A helical minibinder against a bacterial Rrf2 family transcriptional regulator

The surface that the binder covered on this bacterial Rrf2 family transcriptional regulator was made of helices, strands and loops. The helices offered a tryptophan and a valine, the strands placed a lysine beside nonpolar side chains, and the loops exposed backbone groups able to form hydrogen bonds. All structures were computed, and every statement about binding is a prediction from a modelled interface, with nothing measured.

The target had this sequence: MKVKKSAAYALHALMYMVRHSTQLPATTDIIAKAEGIPSNYLAKIFQQLVKARFVKAVKTKNRGYVFARAPEEISLLELFEVMEGGPLFDDCFLRHCQCGGTQENCRIFSVWTDATKGVKEILEETTVAAAAWSHPEHRFLSLPESLAESKNKKTTKQDQLDTTVL

The starting binder, of 79 residues, had this one: MKQEIADKYLKKAEKLLKEIREHGESMSAEELRKIALRINHILNELLVDLYEDMSPKLKARYARNKEELAELWKKYIDQ

Here is the predicted structure of the unmutated complex.
Amino acid sequence: MKVKKSAAYALHALMYMVRHSTQLPATTDIIAKAEGIPSNYLAKIFQQLVKARFVKAVKTKNRGYVFARAPEEISLLELFEVMEGGPLFDDCFLRHCQCGGTQENCRIFSVWTDATKGVKEILEETTVAAAAWSHPEHRFLSLPESLAESKNKKTTKQDQLDTTVL
Amino acid sequence: MKQEIADKYLKKAEKLLKEIREHGESMSAEELRKIALRINHILNELLVDLYEDMSPKLKARYARNKEELAELWKKYIDQ
């Protein structure tokens, strides 16, 4: 399962805000430049984040955004479900199937929920703050640097977070 | 009433800043991050909800707390 690009951008923007907390309030233009995110797209994402009360705007002397909730209290699951517009793991794998399948009466449903249980638990337990401290500072790029670096020698070092989300 | 609420917020931030100032060398990275983020959250709530109504004296305390947090952040967290 893949999250929308807007969910990936939202997470990276919020992780930037954690890492640069003493420079808040920050505008979406500043965050977008730092993270390599399209500025007008990030502005639309922040409207969603305000409605969900993850961030709030400071409109007076120090324009920009700050966290509305402590980033140690915002789970990745909660963030992704806001950006996706609904629950990520409450439906059958076949998503549009209205056949009445349940955990108790459908093997496909039960296999899917069992297979995704650990992922859901990790996302529930991981906060935006925790993600920010473990994530390498990486801009969104059109060409992964790892491809450029493996030209002459096997570079077996792996990034802590794969940034291939679209 | 807003001055008293703002003073309470500033006192909370100042108490936490004192903990880092006095004990930061013996704190783990996780402890430092947690306390520093808590201070930031307090100061940002103050900025959003109360700052425009604060006296010049309270605004000066806010500015000093922001400056000290930035110094401690650079010393303990940005490394």

The binder's second helix made most of the contacts. Its Arg33 and Leu37 lay against target Trp133, Asn40 hydrogen-bonded to the backbone of target Ser21, and Asn44, Leu47 and Val48 rested on the strands. From the third helix, Lys66 bonded to the backbone of target Leu24, while Trp73 and Ile77 also met target Trp133. Each variant was made from, and compared with, the best design so far, called the parent. Residues belong to the binder unless marked as the target's.

The first variant carried asparagine in place of His41 and methionine in place of Ile77, and came out far behind in the prediction. His41 had rested against target Arg69, and Ile77 against target Trp133. The variant could not be placed reliably, so either contact may have suffered.

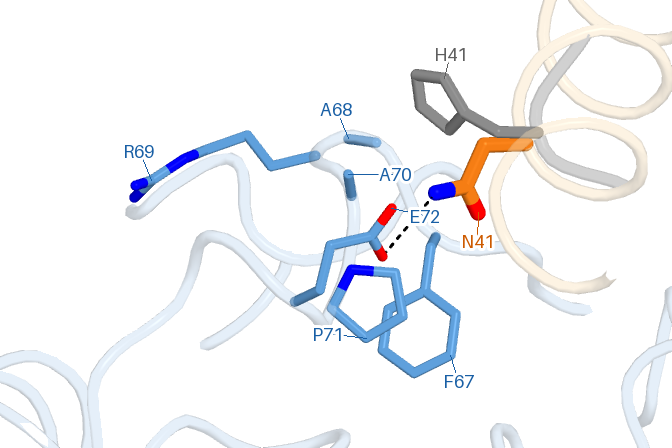
Asparagine in place of His41 near target Phe67 to Glu72, with the old side chain gray, the new one orange and target residues blue. Throughout, dashed lines are the polar contacts of just the one model drawn; the text counts only contacts that most of the models share.

Tyrosine in place of His41, with alanine in place of Val48, was expected to reduce affinity greatly. The pair enlarged the ring beside target Arg69 and trimmed the side chain beside target Lys56. No dependable model of the complex emerged to show which mattered.

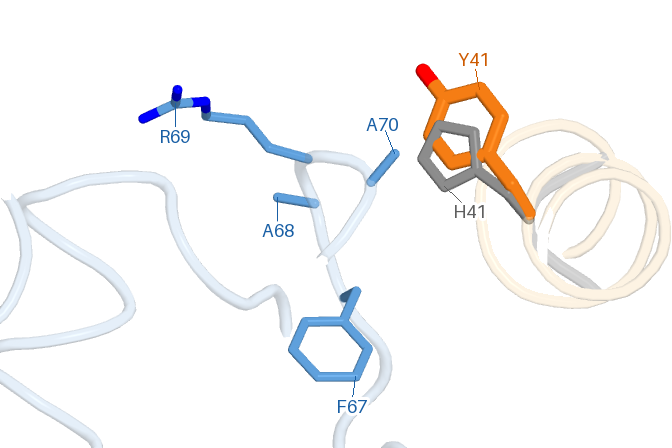
Tyrosine in place of His41, overlaid on the parent's pose beside target Phe67 to Ala70.

With lysine in place of Val48 and isoleucine in place of Tyr51, the binder fell far behind in the prediction. Its position became uncertain. Tyr51 had only grazed target Lys61, whereas Val48 had lain against target Lys56, where a second positive charge might have been repelled.

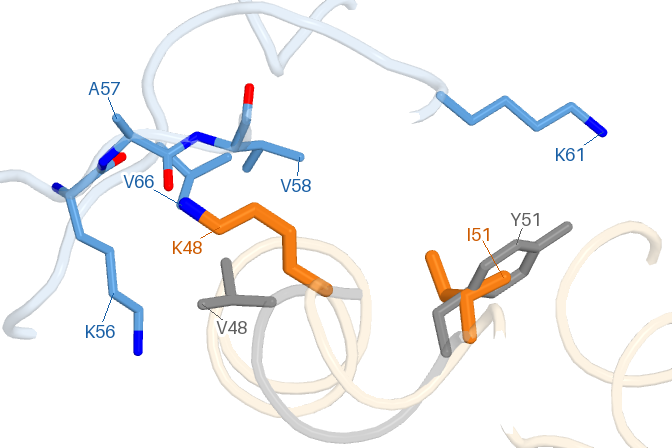
Lysine in place of Val48 and isoleucine in place of Tyr51, overlaid on the parent's pose near target Lys56, Val58 and Lys61.

Threonine in place of Ile35, with phenylalanine in place of His41, was expected to enhance affinity, and this variant became the parent. Position 35 made no lasting contact before or after. Where histidine had met only target Arg69, phenylalanine spread across target Phe67, Ala68, Arg69 and Ala70. The larger, nonpolar ring probably covered this stretch better, although it was not tested alone.

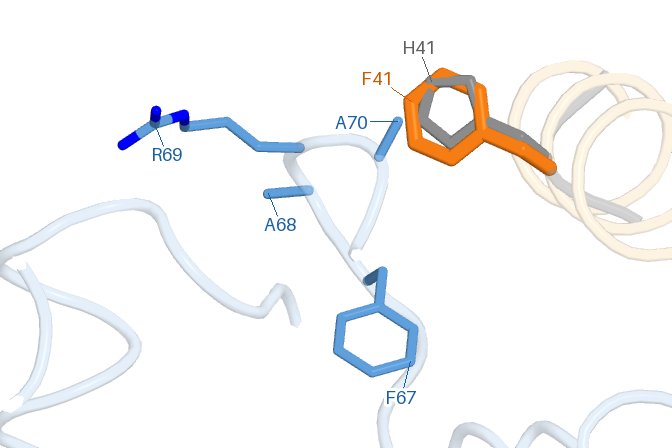
Phenylalanine in place of His41 beside target Phe67, Ala68, Arg69 and Ala70.

A variant with glutamine in place of Tyr9 and alanine in place of Val48 came out ahead in the prediction, and both were kept. Position 9, in the first helix, had no steady target contact in either form. Ala48 still touched target Lys56, and neighbouring Asp49 gained a salt bridge to that lysine, perhaps because the smaller side chain let the charges approach. Alanine had earlier fared badly alongside Tyr41, so its context evidently mattered.

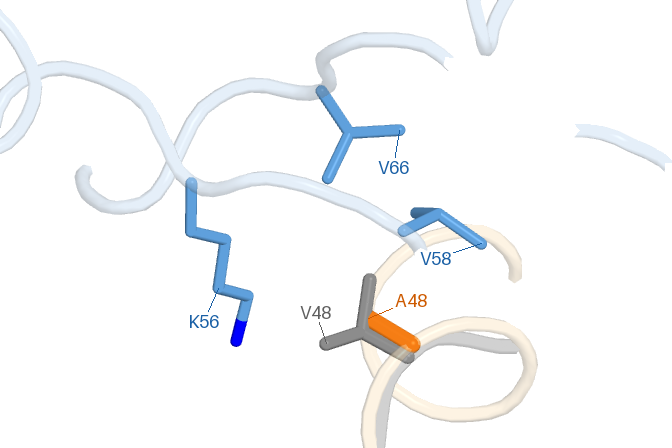
Alanine in place of Val48 near target Lys56, Val58 and Val66, with the old binder overlaid on the new pose.

Next came alanine in place of Asn40, threonine in place of Glu45 and alanine in place of Glu71, together expected to reduce affinity sharply. In the parent, Asn40 had bonded to the backbone of target Ser21 and Glu45 had formed a salt bridge with target Lys56, while Glu71 had no regular partner. The new side chains could not preserve those interactions, and no clear binding arrangement was found.

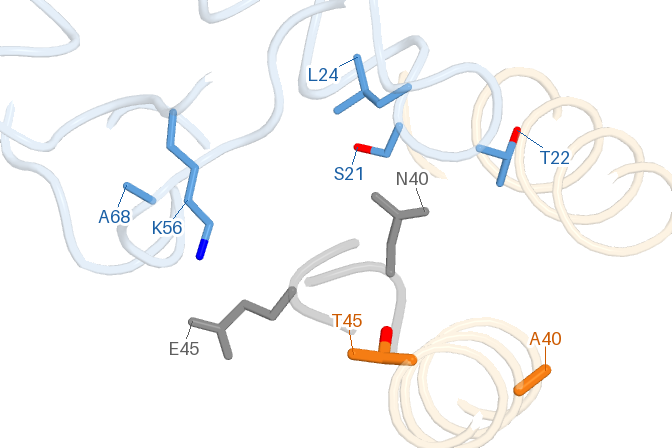
Threonine in place of Glu45 and alanine in place of Asn40, overlaid on the parent's pose near target Ser21 and Lys56.

Alanine in place of Leu47 and phenylalanine in place of Leu69 left the design far behind in the prediction. Leu47 had reached target Pro25 and Val58, but alanine merely brushed target Val58 and Thr60. Phe69 kept the contact with target Thr22, and the hydrogen bond from Asn40 moved from the backbone of target Ser21 to its side chain. Lost nonpolar contact with the proline was a plausible cause.

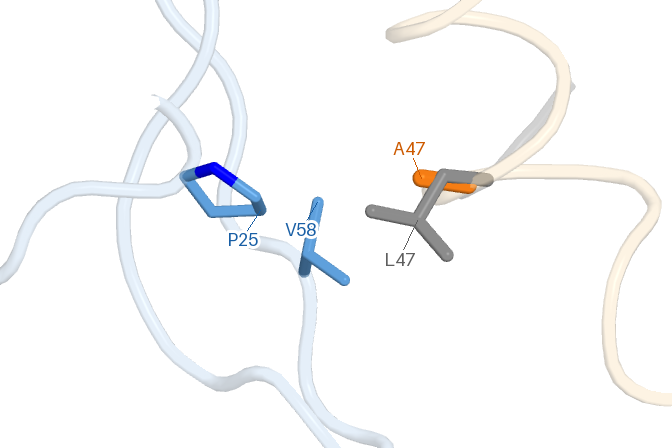
Alanine in place of Leu47 beside target Pro25 and Val58.

Methionine in place of Arg33, leucine in place of Asn44 and valine in place of Ala48 were expected to reduce affinity greatly. The old residues had touched target Trp133, Val66 and Lys56, respectively. All the replacements were more hydrophobic, yet they yielded no trustworthy complex, and their effects could not be separated.

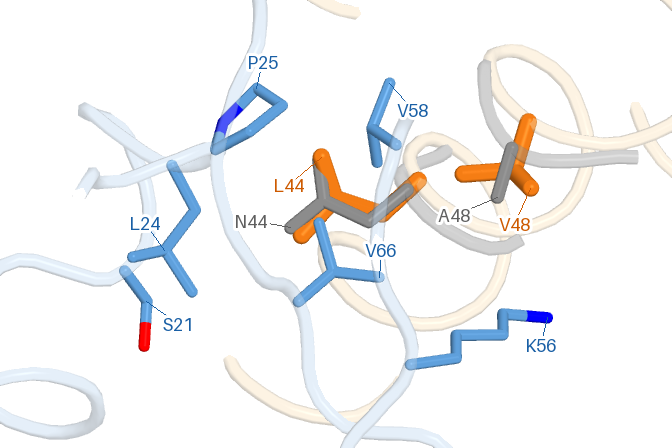
Leucine in place of Asn44 and valine in place of Ala48 near target Ser21, Lys56 and Val66.

The variant bearing tryptophan in place of Glu45 and tyrosine in place of Asp49 came out behind in the prediction. Both salt bridges to target Lys56 disappeared. Tyr49 lay against the lysine and Trp45 found no steady partner, suggesting that aromatic bulk was a poor exchange for complementary charge.

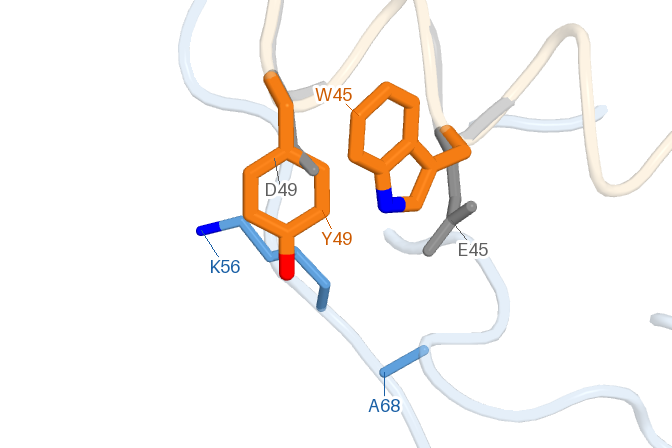
Tyrosine in place of Asp49 and tryptophan in place of Glu45 near target Lys56 and Ala68.

Glutamine in place of Ala29, alanine in place of Asn40 and valine in place of Leu47 were together expected to enhance affinity, and gave the next parent. Position 29 remained without a stable contact. Ala40 still touched target Ser21, while Asn44 took over the hydrogen bond to that backbone and also met target Leu24. Val47 gave up target Val58 but, unlike alanine, held on to target Pro25. The shorter side chains may have let Asn44 settle against the loop.

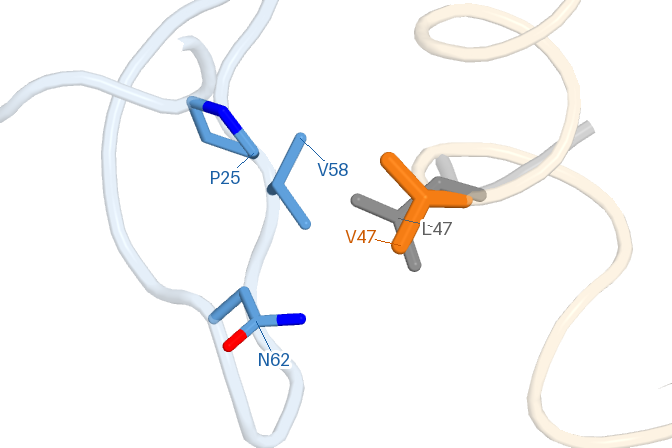
Valine in place of Leu47 near target Pro25, Val58 and Asn62.

Leucine in place of Ala48, with glutamate in place of Lys66, came out far behind in the prediction. Leu48 reached target Val58 as well as target Lys56, but Glu45 lost its salt bridge. Glu66, unable to donate a hydrogen bond as lysine had, left the backbone of target Leu24, and Asn44 lost its hold on target Ser21 and Leu24. The added packing apparently could not repay these losses.

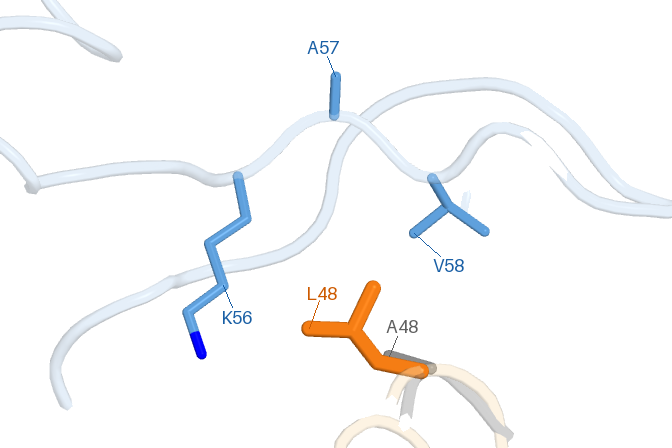
Leucine in place of Ala48 near target Lys56 to Val58, with the old binder overlaid on the new pose.

A variant combining tyrosine in place of Phe41, isoleucine in place of Glu45 and arginine in place of Ile77 was expected to reduce affinity steeply. Tyr41 retained most of the ring's contacts and hydrogen-bonded to the backbone of target Ala68. However, Ile45 only skimmed target Lys56 and Phe67, with no salt bridge, and Arg77 left target Trp133 for a faint touch on target Thr163. The binder shifted, and Trp73 parted from target Ser21.

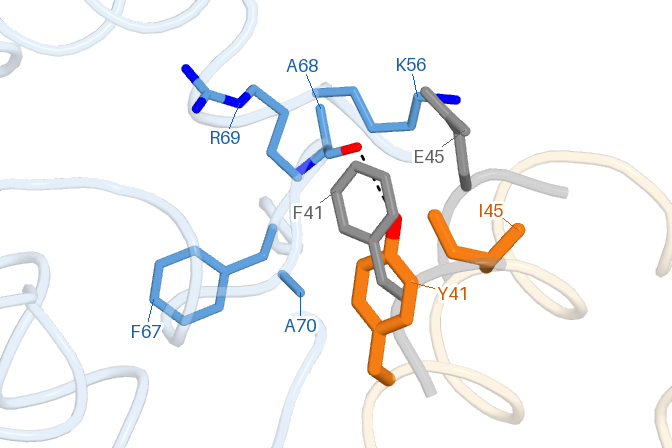
Tyrosine in place of Phe41 and isoleucine in place of Glu45 near target Lys56 and Phe67 to Ala70.

Glutamine in place of Ala48 and tyrosine in place of Ile77 put the binder far behind in the prediction. Larger side chains may have crowded the former contacts with target Lys56 and Trp133, but the modelled complex was too uncertain to confirm this.

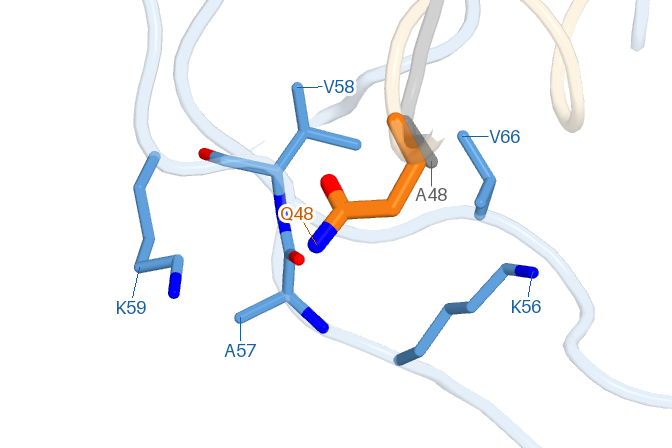
Glutamine in place of Ala48, overlaid on the parent's pose near target Lys56, Val58 and Val66.

Leucine in place of Ala40, paired with valine in place of Ala48, was expected to reduce affinity by a wide margin. The alanines had sat against target Ser21 and Lys56. The variant found no settled position, possibly because branched side chains held the helix away from the surface.

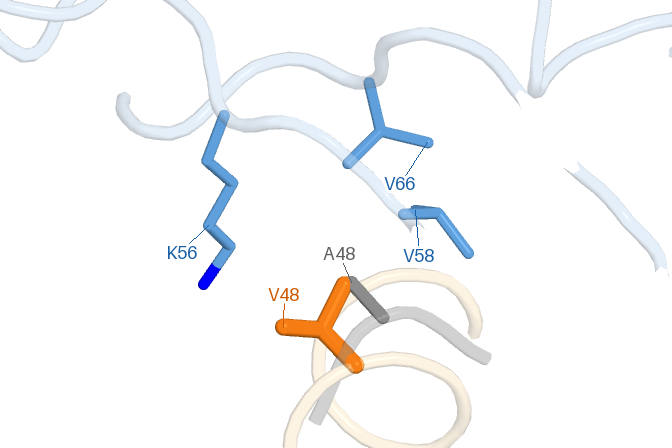
Valine in place of Ala48 beside target Lys56, Val58 and Val66.

With alanine in place of Arg33, arginine in place of Lys34 and glutamate in place of Ala48, the design came out far behind in the prediction. Arg33 had covered target Trp133, a favourable type of pairing between a cation and an aromatic ring, while Lys34 had hardly reached target Glu72. Glu48 might have attracted target Lys56, but no reliable structure supported that idea.

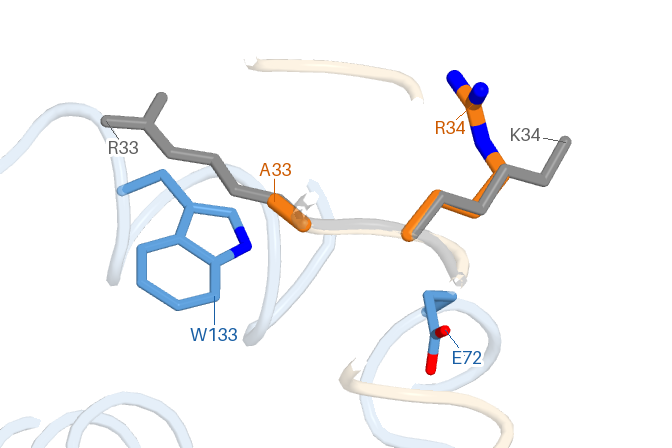
Alanine in place of Arg33 and arginine in place of Lys34, overlaid on the parent's pose near target Glu72 and Trp133.

Leucine in place of Val47, with alanine in place of Glu71, was expected to reduce affinity greatly. The binder's placement was left in doubt, and the contacts did not explain why: leucine had fitted against target Pro25 in earlier parents, and Glu71 had no persistent contact.

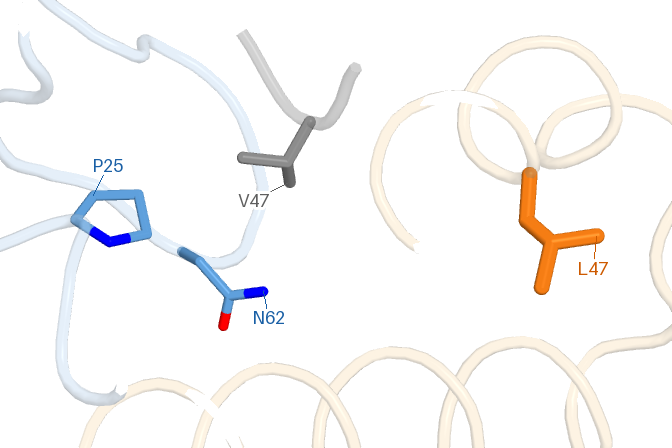
Leucine in place of Val47, overlaid on the parent's pose near target Pro25 and Asn62.

The combination of leucine in place of Ala40 and tyrosine in place of Phe41 fell far behind in the prediction. It added bulk beside target Ser21 and a hydroxyl to the ring lying along target Phe67 to Ala70. Either could have spoiled a close fit, but no convincing complex was obtained.

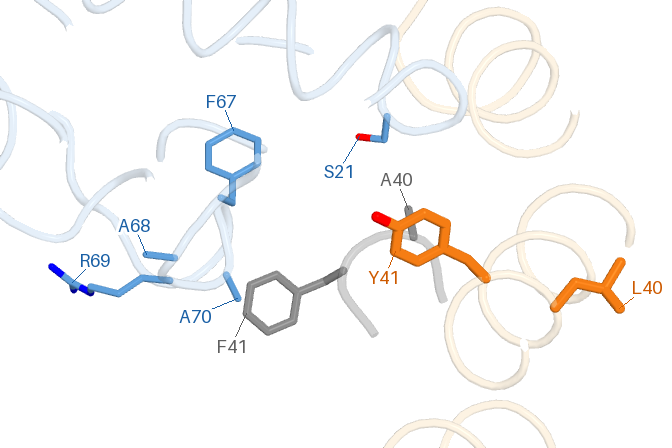
Tyrosine in place of Phe41 and leucine in place of Ala40, overlaid on the parent's pose near target Ser21 and Phe67 to Ala70.

Glycine in place of Arg33 and lysine in place of Ala40 were expected to reduce affinity severely. Glycine removed the side chain from target Trp133 and may have loosened the helix, while lysine brought length and charge beside target Ser21. The new contacts could not be established.

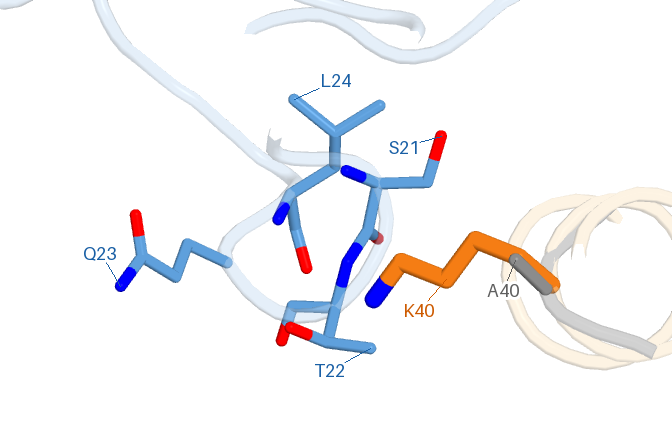
Lysine in place of Ala40, overlaid on the parent's pose near target Ser21 to Leu24.

The best design overall was the tenth variant, which came out far ahead of the start in the prediction and gave a confidently modelled interface. It had accumulated Gln9, Gln29, Thr35, Ala40, Phe41, Val47 and Ala48.

Its sequence was: MKQEIADKQLKKAEKLLKEIREHGESMSQEELRKTALRIAFILNELVADLYEDMSPKLKARYARNKEELAELWKKYIDQ

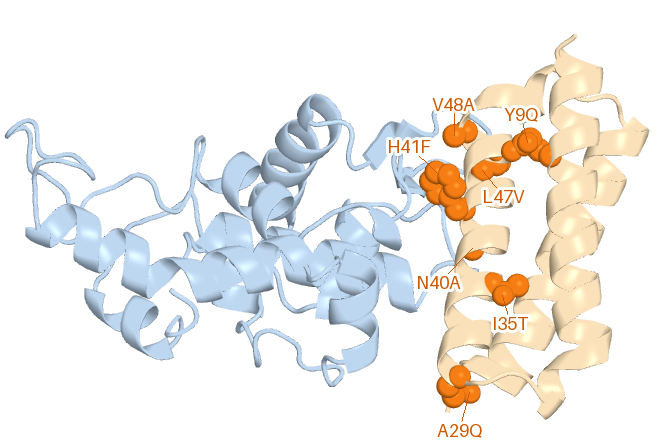
The whole final complex, with the target pale blue, the binder pale orange and side chains that differ from the start as orange spheres.

Because substitutions always came in groups, the preferences at single positions remained inferences. The predictions favoured phenylalanine at 41 along target Phe67 to Ala70, valine at 47 on target Pro25, and small alanines at 40 and 48. They favoured acidic residues at 45 and 49 around target Lys56, and hydrogen-bond donors, Asn44 and Lys66, for the backbone of target Ser21 and Leu24. Arg33, Trp73 and Ile77 covered target Trp133, while Leu37 met target Val18 and Glu72 and Leu69 met target Thr22, although positions 37 and 73 were never varied. The predictions went against variants that enlarged the alanines, removed the acids or Lys66, cut position 47 to alanine, put asparagine or tyrosine at 41, or replaced Arg33 or Ile77.